User: A tyrosine sits among the binder's loops in this site on a cupin type-1 domain-containing protein from Bacteroidota. The binder is a nanobody.

The target sequence is: MLEGDPSKEGPFTVRLQMPANYTIPPHTHPTIEHVTVIEGSAYFGMGNTLNRGAAKQLKRGGYAVLPANMAHYAFSKSRAVVQVHGMGPFAITYINPADDPRNKH

The starting design is: QVQLVESGGGLVQAGGSLRLSCAASGFLNFNYRMRWYRQAPGKEREWVAAITSLGGTTYYADSVKGRFTISRDNAKNTVYLQMNSLKPEDTAVYYCNVRDLLTSNDDGDYWGQGTQVTVSA

Computed backbone of the complex, before any changes:
Amino acid sequence: MLEGDPSKEGPFTVRLQMPANYTIPPHTHPTIEHVTVIEGSAYFGMGNTLNRGAAKQLKRGGYAVLPANMAHYAFSKSRAVVQVHGMGPFAITYINPADDPRNKH
Amino acid sequence: QVQLVESGGGLVQAGGSLRLSCAASGFLNFNYRMRWYRQAPGKEREWVAAITSLGGTTYYADSVKGRFTISRDNAKNTVYLQMNSLKPEDTAVYYCNVRDLLTSNDDGDYWGQGTQVTVSA
């Protein structure tokens, strides 16, 4: 964690380590999300359905803004590191409830 | 790769208390859930308690509600299980488990090796 706490109100900055073949399924946030690729490549797509062919590759130094309430997804092929900056609390709503691991033991 | 090490187990008399610790090493993304499970000899492993990294929400099995408390120390990347009013039926090996909540991948679970808790009458 670089700044703040994503579970609390206020600005936060964190880094995600994405192992090979790491998939974040379609979801939304109530606030705008800023992403920067720090290492490797990450793939980002828009929409309610994971479509790997439609995803855009961001390489090291690549940057994207994911608007509030817009459905999006991300995945890696090889190990990647992505920096996320936004405003907490960082709520995550999965488009398909079955994808939400918080609801499953 | 996350590695989990449990500690704090031991022998205690009924009515006593113990605090278990689970120290995580390696990298955890910011959205995960830590759980305690236990397994008594000859029985199936059963869930005991859970805590989420976002929101700090706690969950307990009915058999331990009011007696056990799960908590986190974010600075030490450690989760605790405070066990009070211990009973002989709490005797088990206690396991720490972590699940990455960001990913739909099936291989996002990590397990510790366990720590023995023995409660004598």

How do they meet?

Reply: That tyrosine is the target's Tyr22, touched by the binder's Asn29, Asp100 and Thr103, with numbering sequential along each chain. CDR3 runs along the target's backbone at Asn21 and Thr23, while CDR1 covers a hydrophobic patch of Val14, Leu16 and Phe90 and reaches toward His105. All structures here are computed, and each outcome comes from comparing predicted interfaces, with nothing measured. Every mutation is made on the parent, the best design so far.

User: Would the D100V variant bind the target less well than the parent?

Reply: Yes, it is predicted to bind far less well. The binder's Asp100 rests against the target's Tyr22 and hydrogen-bonds to it. The variant has no reliable pose, but a valine side chain cannot make that bond, which may explain the loss.

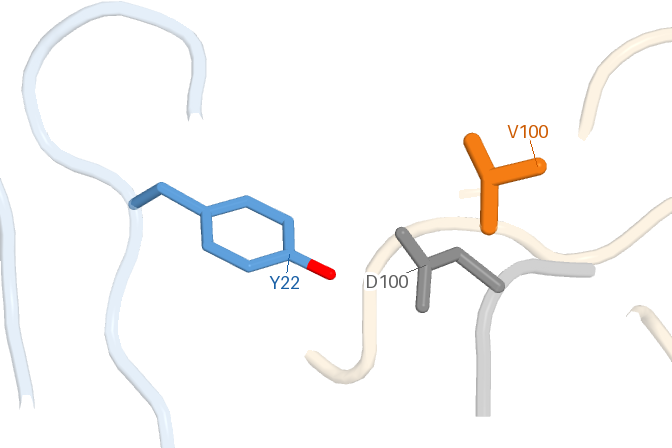
D100V laid onto the parent's pose beside target Tyr22, with the old side chain gray, the new one orange and the target blue. Each close-up shows one of several predicted models, with close polar atoms joined by dashes; a bond that most other predictions lack is treated as absent in the text.

User: Would you expect T103W to destabilise the complex?

Reply: Yes, the complex is predicted to be less stable. The binder's Thr103 lies against the target's Tyr22 and hydrogen-bonds to the Thr23 backbone. Tryptophan cannot be placed with confidence; it lacks the hydroxyl and is probably too bulky.

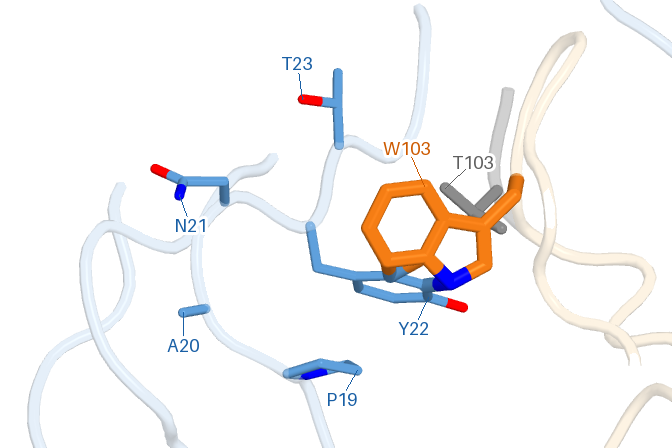
T103W with target residues Pro19 through Thr23.

User: What's the verdict on L102W?

Reply: Unfavourable, with weaker predicted binding. The binder's Leu102 touches the target's Leu16, and its backbone hydrogen-bonds to Tyr94. No dependable pose emerges for tryptophan, whose double ring may exceed the available space.

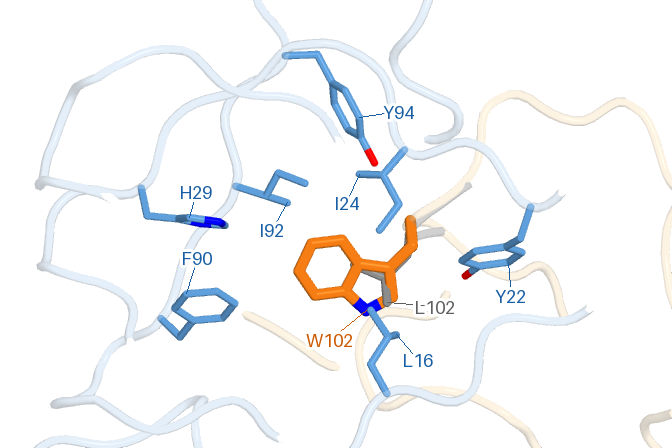
L102W among target Leu16, Ile24, Phe90 and Tyr94.

User: Would S104G bind less well than the parent?

Reply: Yes, far less well in the prediction. The binder's Ser104 pairs backbone to backbone with the target's Thr23 and leans on Pro25. Glycine could keep that bond in principle, so added loop flexibility is a plausible cause, though the variant's pose is uncertain.

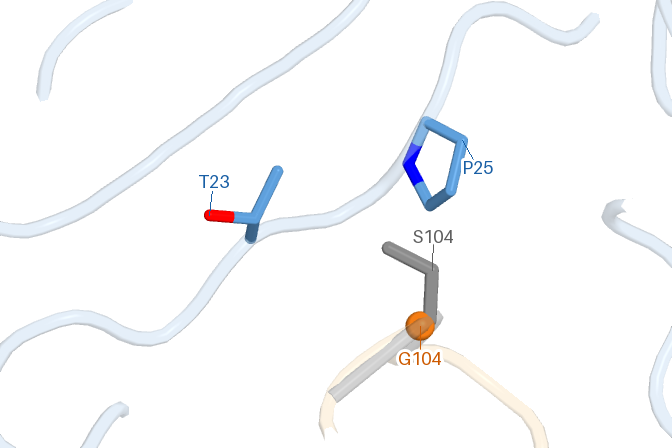
S104G beside target Thr23 and Pro25.

User: Would you expect F30W to destabilise the complex?

Reply: Yes, destabilisation is expected. The binder's Phe30 sits on the target's Val14, Leu16 and Phe90. The modelling does not settle on an arrangement for tryptophan, which may be too large for this patch.

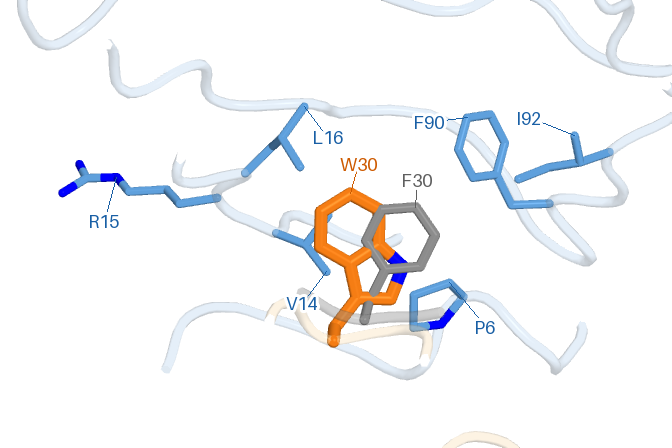
F30W with target Val14, Leu16 and Phe90.

User: What's the verdict on F27H?

Reply: Neutral. Predicted binding is about the same, so Phe27 stays. Both rings touch the target's Gln17, and histidine adds a hydrogen bond to it. Elsewhere, binder Asn74 gains a bond to target Asp5, while binder Arg35 leaves target His105. Extra hydrogen bonds may bring little when they replace bonds to water.

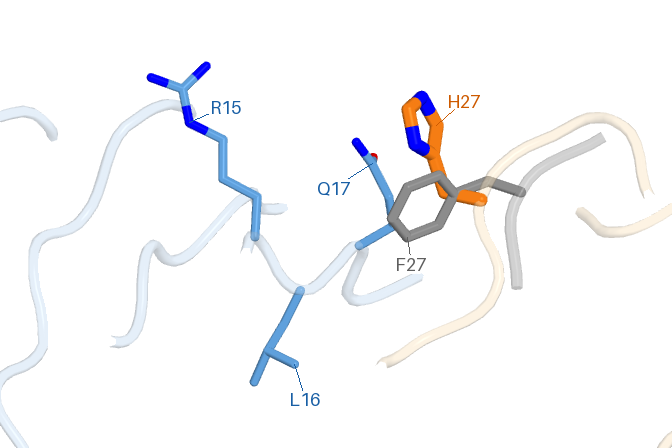
F27H beside target Arg15, Leu16 and Gln17.

User: Would L101M bind less well than the parent?

Reply: Yes, its computed binding is weaker. The binder's Leu101 nestles against the target's Pro101 and Arg102, with a backbone hydrogen bond to Tyr94. Methionine yields no trustworthy pose; leucine's branched shape may fit better than a flexible, unbranched chain.

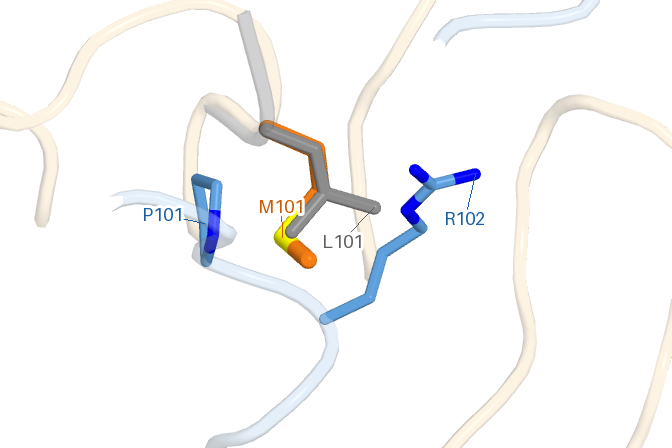
L101M with target Pro101 and Arg102.

User: Would you expect F30Y to destabilise the complex?

Reply: No, predicted stability stays about the same, and Phe30 is kept. Tyrosine retains the target's Val14 and Leu16 but trades Phe90 for Pro6. Target Lys104 gains a salt bridge with binder Asp106 and a bond to the Ser104 backbone, yet also comes near the like-charged Arg99. Other contacts with target Pro101 and Pro6 disappear, so the changes may cancel.

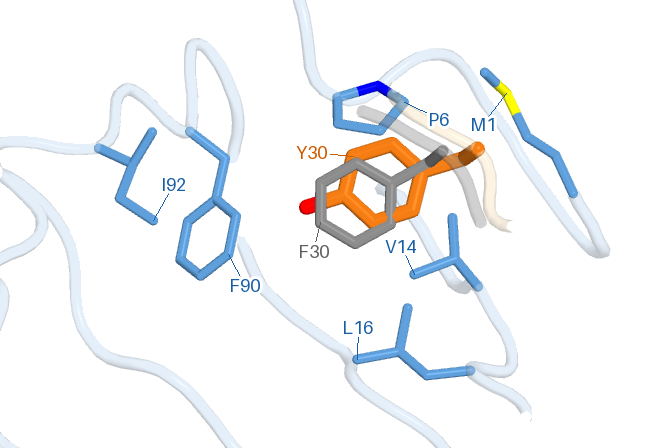
F30Y among target Pro6, Val14, Leu16 and Phe90.

User: What's the verdict on R35L?

Reply: Unfavourable, with much weaker predicted binding. The binder's Arg35 touches the target's His105, and the leucine variant has no clear pose. That contact alone does not explain the drop, since F27H loses it harmlessly. Arginine's reach or polarity may matter more broadly.

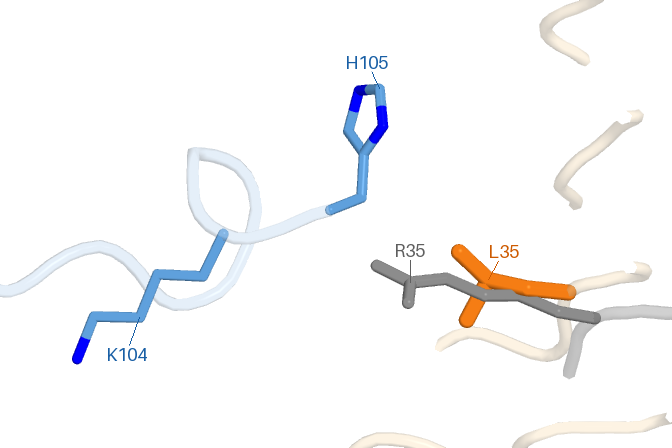
R35L near target Lys104 and His105.

User: Would N31F bind less well than the parent?

Reply: No, it is predicted to bind better, and it becomes the parent. The binder's Asn31 only grazes the target's Ile92, whereas phenylalanine lies against both Ile92 and Arg102, probably burying more nonpolar surface. Binder Leu102 also reaches target Ile24, and the Ser104 backbone bonds to target Lys104, although binder Arg33 loses its bond to Pro101 and Arg35 its contact with His105.

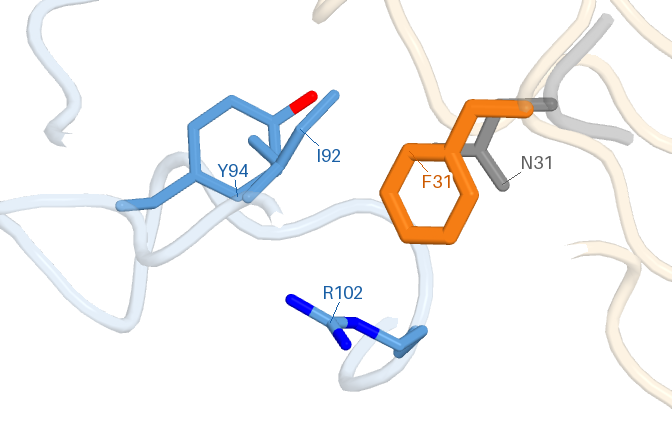
N31F with target Ile92, Tyr94 and Arg102.

User: Would you expect L102F to destabilise the complex?

Reply: No, modelled stability is about level, so Leu102 stays. Phenylalanine keeps leucine's contacts with the target's Leu16, Ile24 and Tyr94 and adds Phe90. However, binder Ser104 loses its hold on target Thr23, Pro25 and Lys104, which may offset the extra packing.

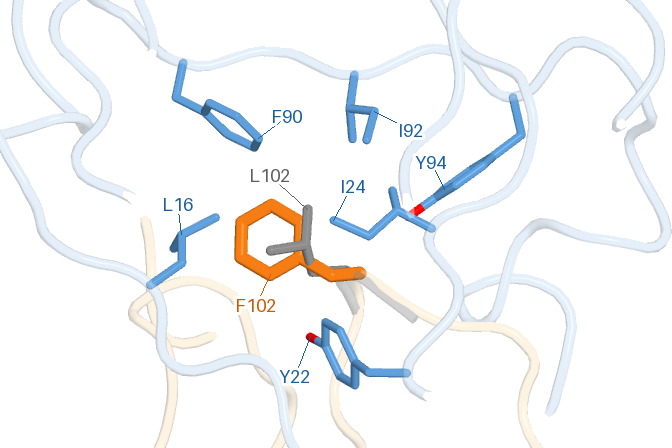
L102F among target Leu16, Ile24, Phe90 and Tyr94.

User: What's the verdict on R33E?

Reply: Favourable: predicted binding improves, and R33E joins N31F in the parent. The binder's Arg33 merely brushes the target's Pro101, Arg102 and Lys104, while glutamate touches His105 and hydrogen-bonds to it. Binder Arg35 and Trp47 also meet His105, and Arg35 bonds to the Pro101 backbone, though a few contacts lapse, including binder Asn29's bond to Tyr22. An acid plausibly suits this basic stretch better than another positive charge.

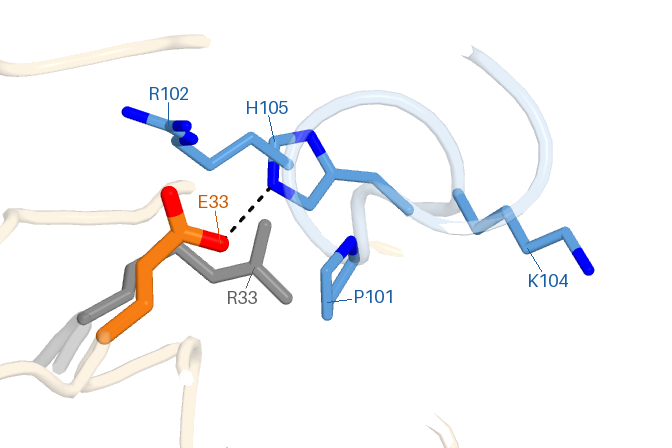
R33E beside target Pro101, Arg102, Lys104 and His105.

User: Would D100P bind less well than the parent?

Reply: Yes, far weaker binding is predicted, with no convincing pose. Like valine, proline cannot reproduce binder Asp100's hydrogen bond to the target's Tyr22. Its ring also restricts the backbone and could distort CDR3.

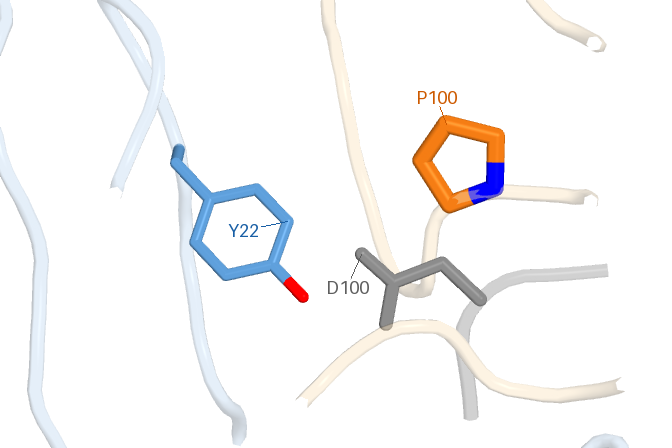
D100P beside target Tyr22.

User: Would you expect E33Y to destabilise the complex?

Reply: Yes, the prediction is a large destabilisation. Tyrosine touches the target's Arg102 but gives up binder Glu33's hydrogen bond and packing with His105. Binder Arg35 lets go of His105 and Pro101, and Arg99 also leaves Pro101. Asn29 regains its bond to target Tyr22, apparently too little to replace that network.

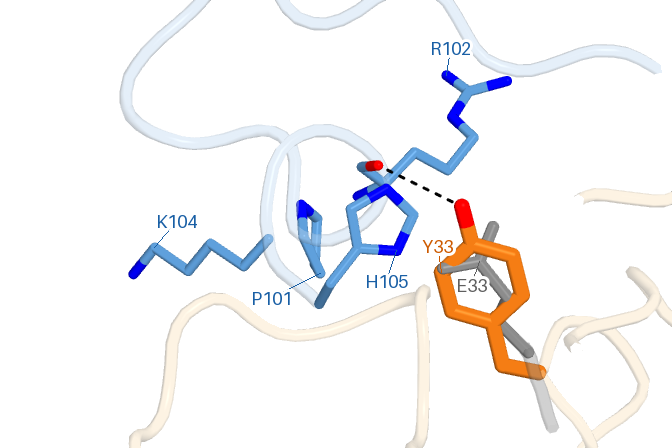
E33Y with target Pro101, Arg102, Lys104 and His105.

User: What's the verdict on L102A?

Reply: Unfavourable, with far weaker computed binding. In this parent, binder Leu102 rests on the target's Leu16. The variant's placement is unresolved, but alanine's lone methyl group probably leaves a gap against that hydrophobic surface.

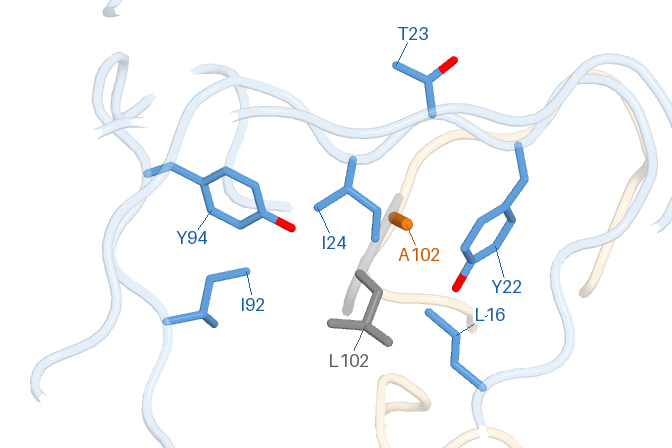
L102A among target Leu16, Ile24, Ile92 and Tyr94.

User: Would L102R bind less well than the parent?

Reply: Yes, it is expected to bind far less well. Arginine forms a salt bridge with the target's own Glu33 and a backbone hydrogen bond to Tyr94, but leucine's contact with Leu16 is gone. Putting a charge in largely nonpolar surroundings probably costs more than the salt bridge returns.

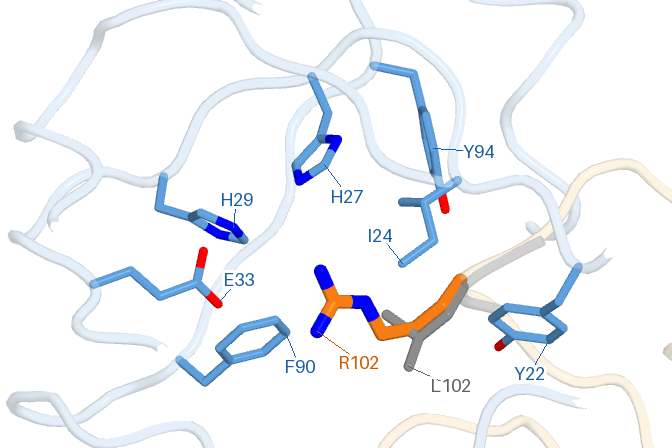
L102R with target Ile24, Glu33, Phe90 and Tyr94.

User: Would you expect L101E to destabilise the complex?

Reply: Yes, the modelled complex is less stable. Glutamate keeps the backbone bond to the target's Tyr94 and the contact with Arg102, but loses Pro101. The binder's Phe30 and Phe31 also change partners, leaving target Phe90, Ile92 and Arg102 for Met1 and Val14. As with methionine, the loss of leucine's shape may be what matters, even beside a positive charge.

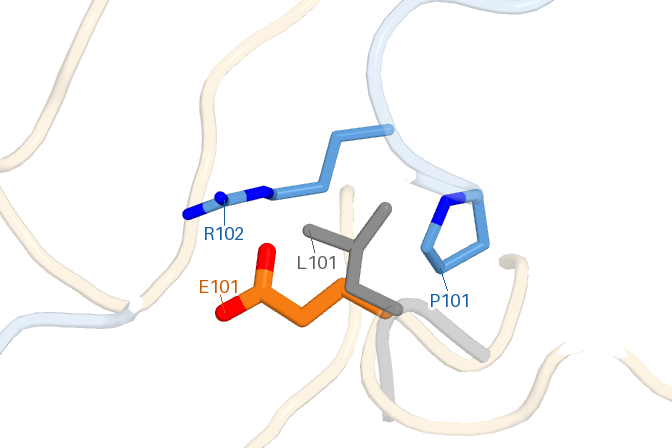
L101E beside target Pro101 and Arg102.

User: What's the verdict on F31L?

Reply: Neutral. Predicted binding hardly changes, and Phe31 stays. Leucine touches the target's Phe90 in place of Ile92 and Arg102. Binder Asn29 bonds to target Tyr22 and Phe30 meets Leu16, while binder Tyr59 leaves His105. Hydrophobic character seems to count for more here than an aromatic ring.

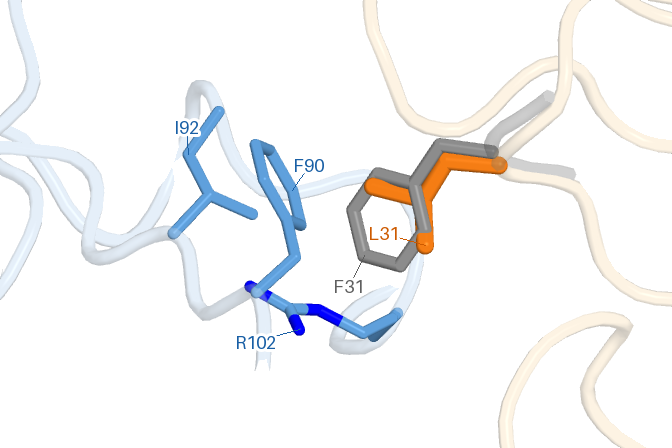
F31L with target Phe90, Ile92 and Arg102.

User: Would G108Y bind less well than the parent?

Reply: No, it is predicted to bind better, and the mutation is carried forward. The binder's Gly108 has no consistent contact with the target. Tyrosine lies against the target's Pro19 and Tyr22 and hydrogen-bonds to the Ala20 backbone, while binder Asn29 recovers its bond to Tyr22. A ring with a polar tip seems well suited to extending the interface here.

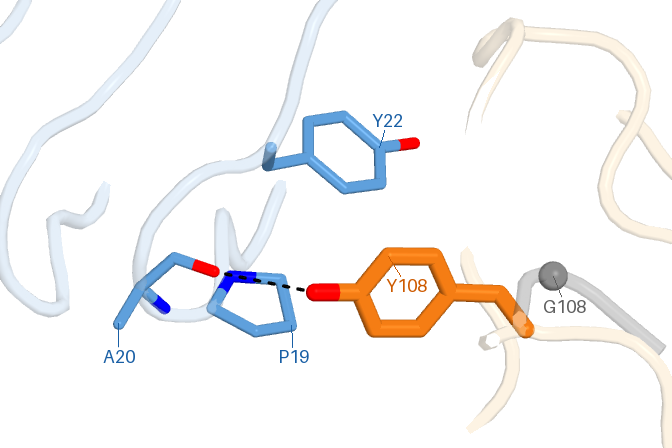
G108Y beside target Pro19, Ala20 and Tyr22.

User: Which design is best overall?

Reply: N31F+R33E+G108Y, which has a confidently modelled interface and is predicted to bind far better than the starting design.

Its sequence is: QVQLVESGGGLVQAGGSLRLSCAASGFLNFFYEMRWYRQAPGKEREWVAAITSLGGTTYYADSVKGRFTISRDNAKNTVYLQMNSLKPEDTAVYYCNVRDLLTSNDDYDYWGQGTQVTVSA

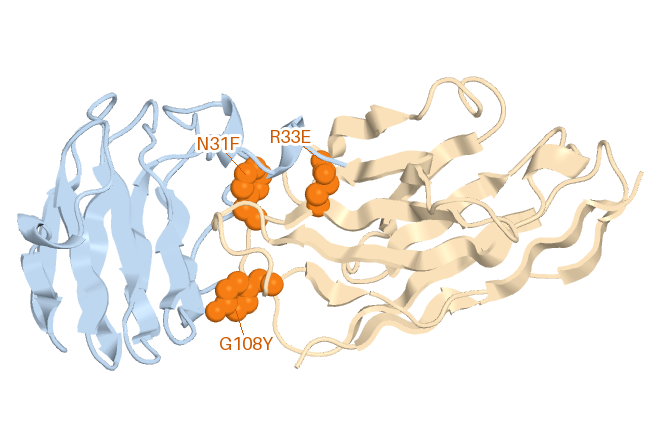
The whole final complex, with the target pale blue, the binder pale orange and the side chains of N31F+R33E+G108Y as orange spheres.

User: What does this target want from a binder?

Reply: The predictions favour surrounding the target's Tyr22 with packing and hydrogen bonds, supplied by the binder's Asn29, Asp100, Thr103 and Tyr108. Beside it, the small polar run of Thr103, Ser104 and Asn105 holds the target's backbone at Asn21 and Thr23.

On the hydrophobic surface around the target's Leu16, Phe90 and Ile92, they favour well-sized hydrophobic side chains: phenylalanine or tyrosine at binder position 30, and phenylalanine or leucine at 31 and 102. Leucine is preferred at 101, against the target's Pro101.

Near the target's Lys104 and His105, they favour glutamate at binder position 33 together with Arg35. Glu33 is not among the final design's direct contacts, so it may act partly by positioning Arg35, which joins the framework's Tyr37 and Trp47 around His105.

The predictions argue against tryptophan at binder positions 30, 102 and 103, alanine or arginine at 102, and methionine or glutamate at 101. They also strongly disfavour valine or proline at 100, glycine at 104, tyrosine at 33 and leucine at 35.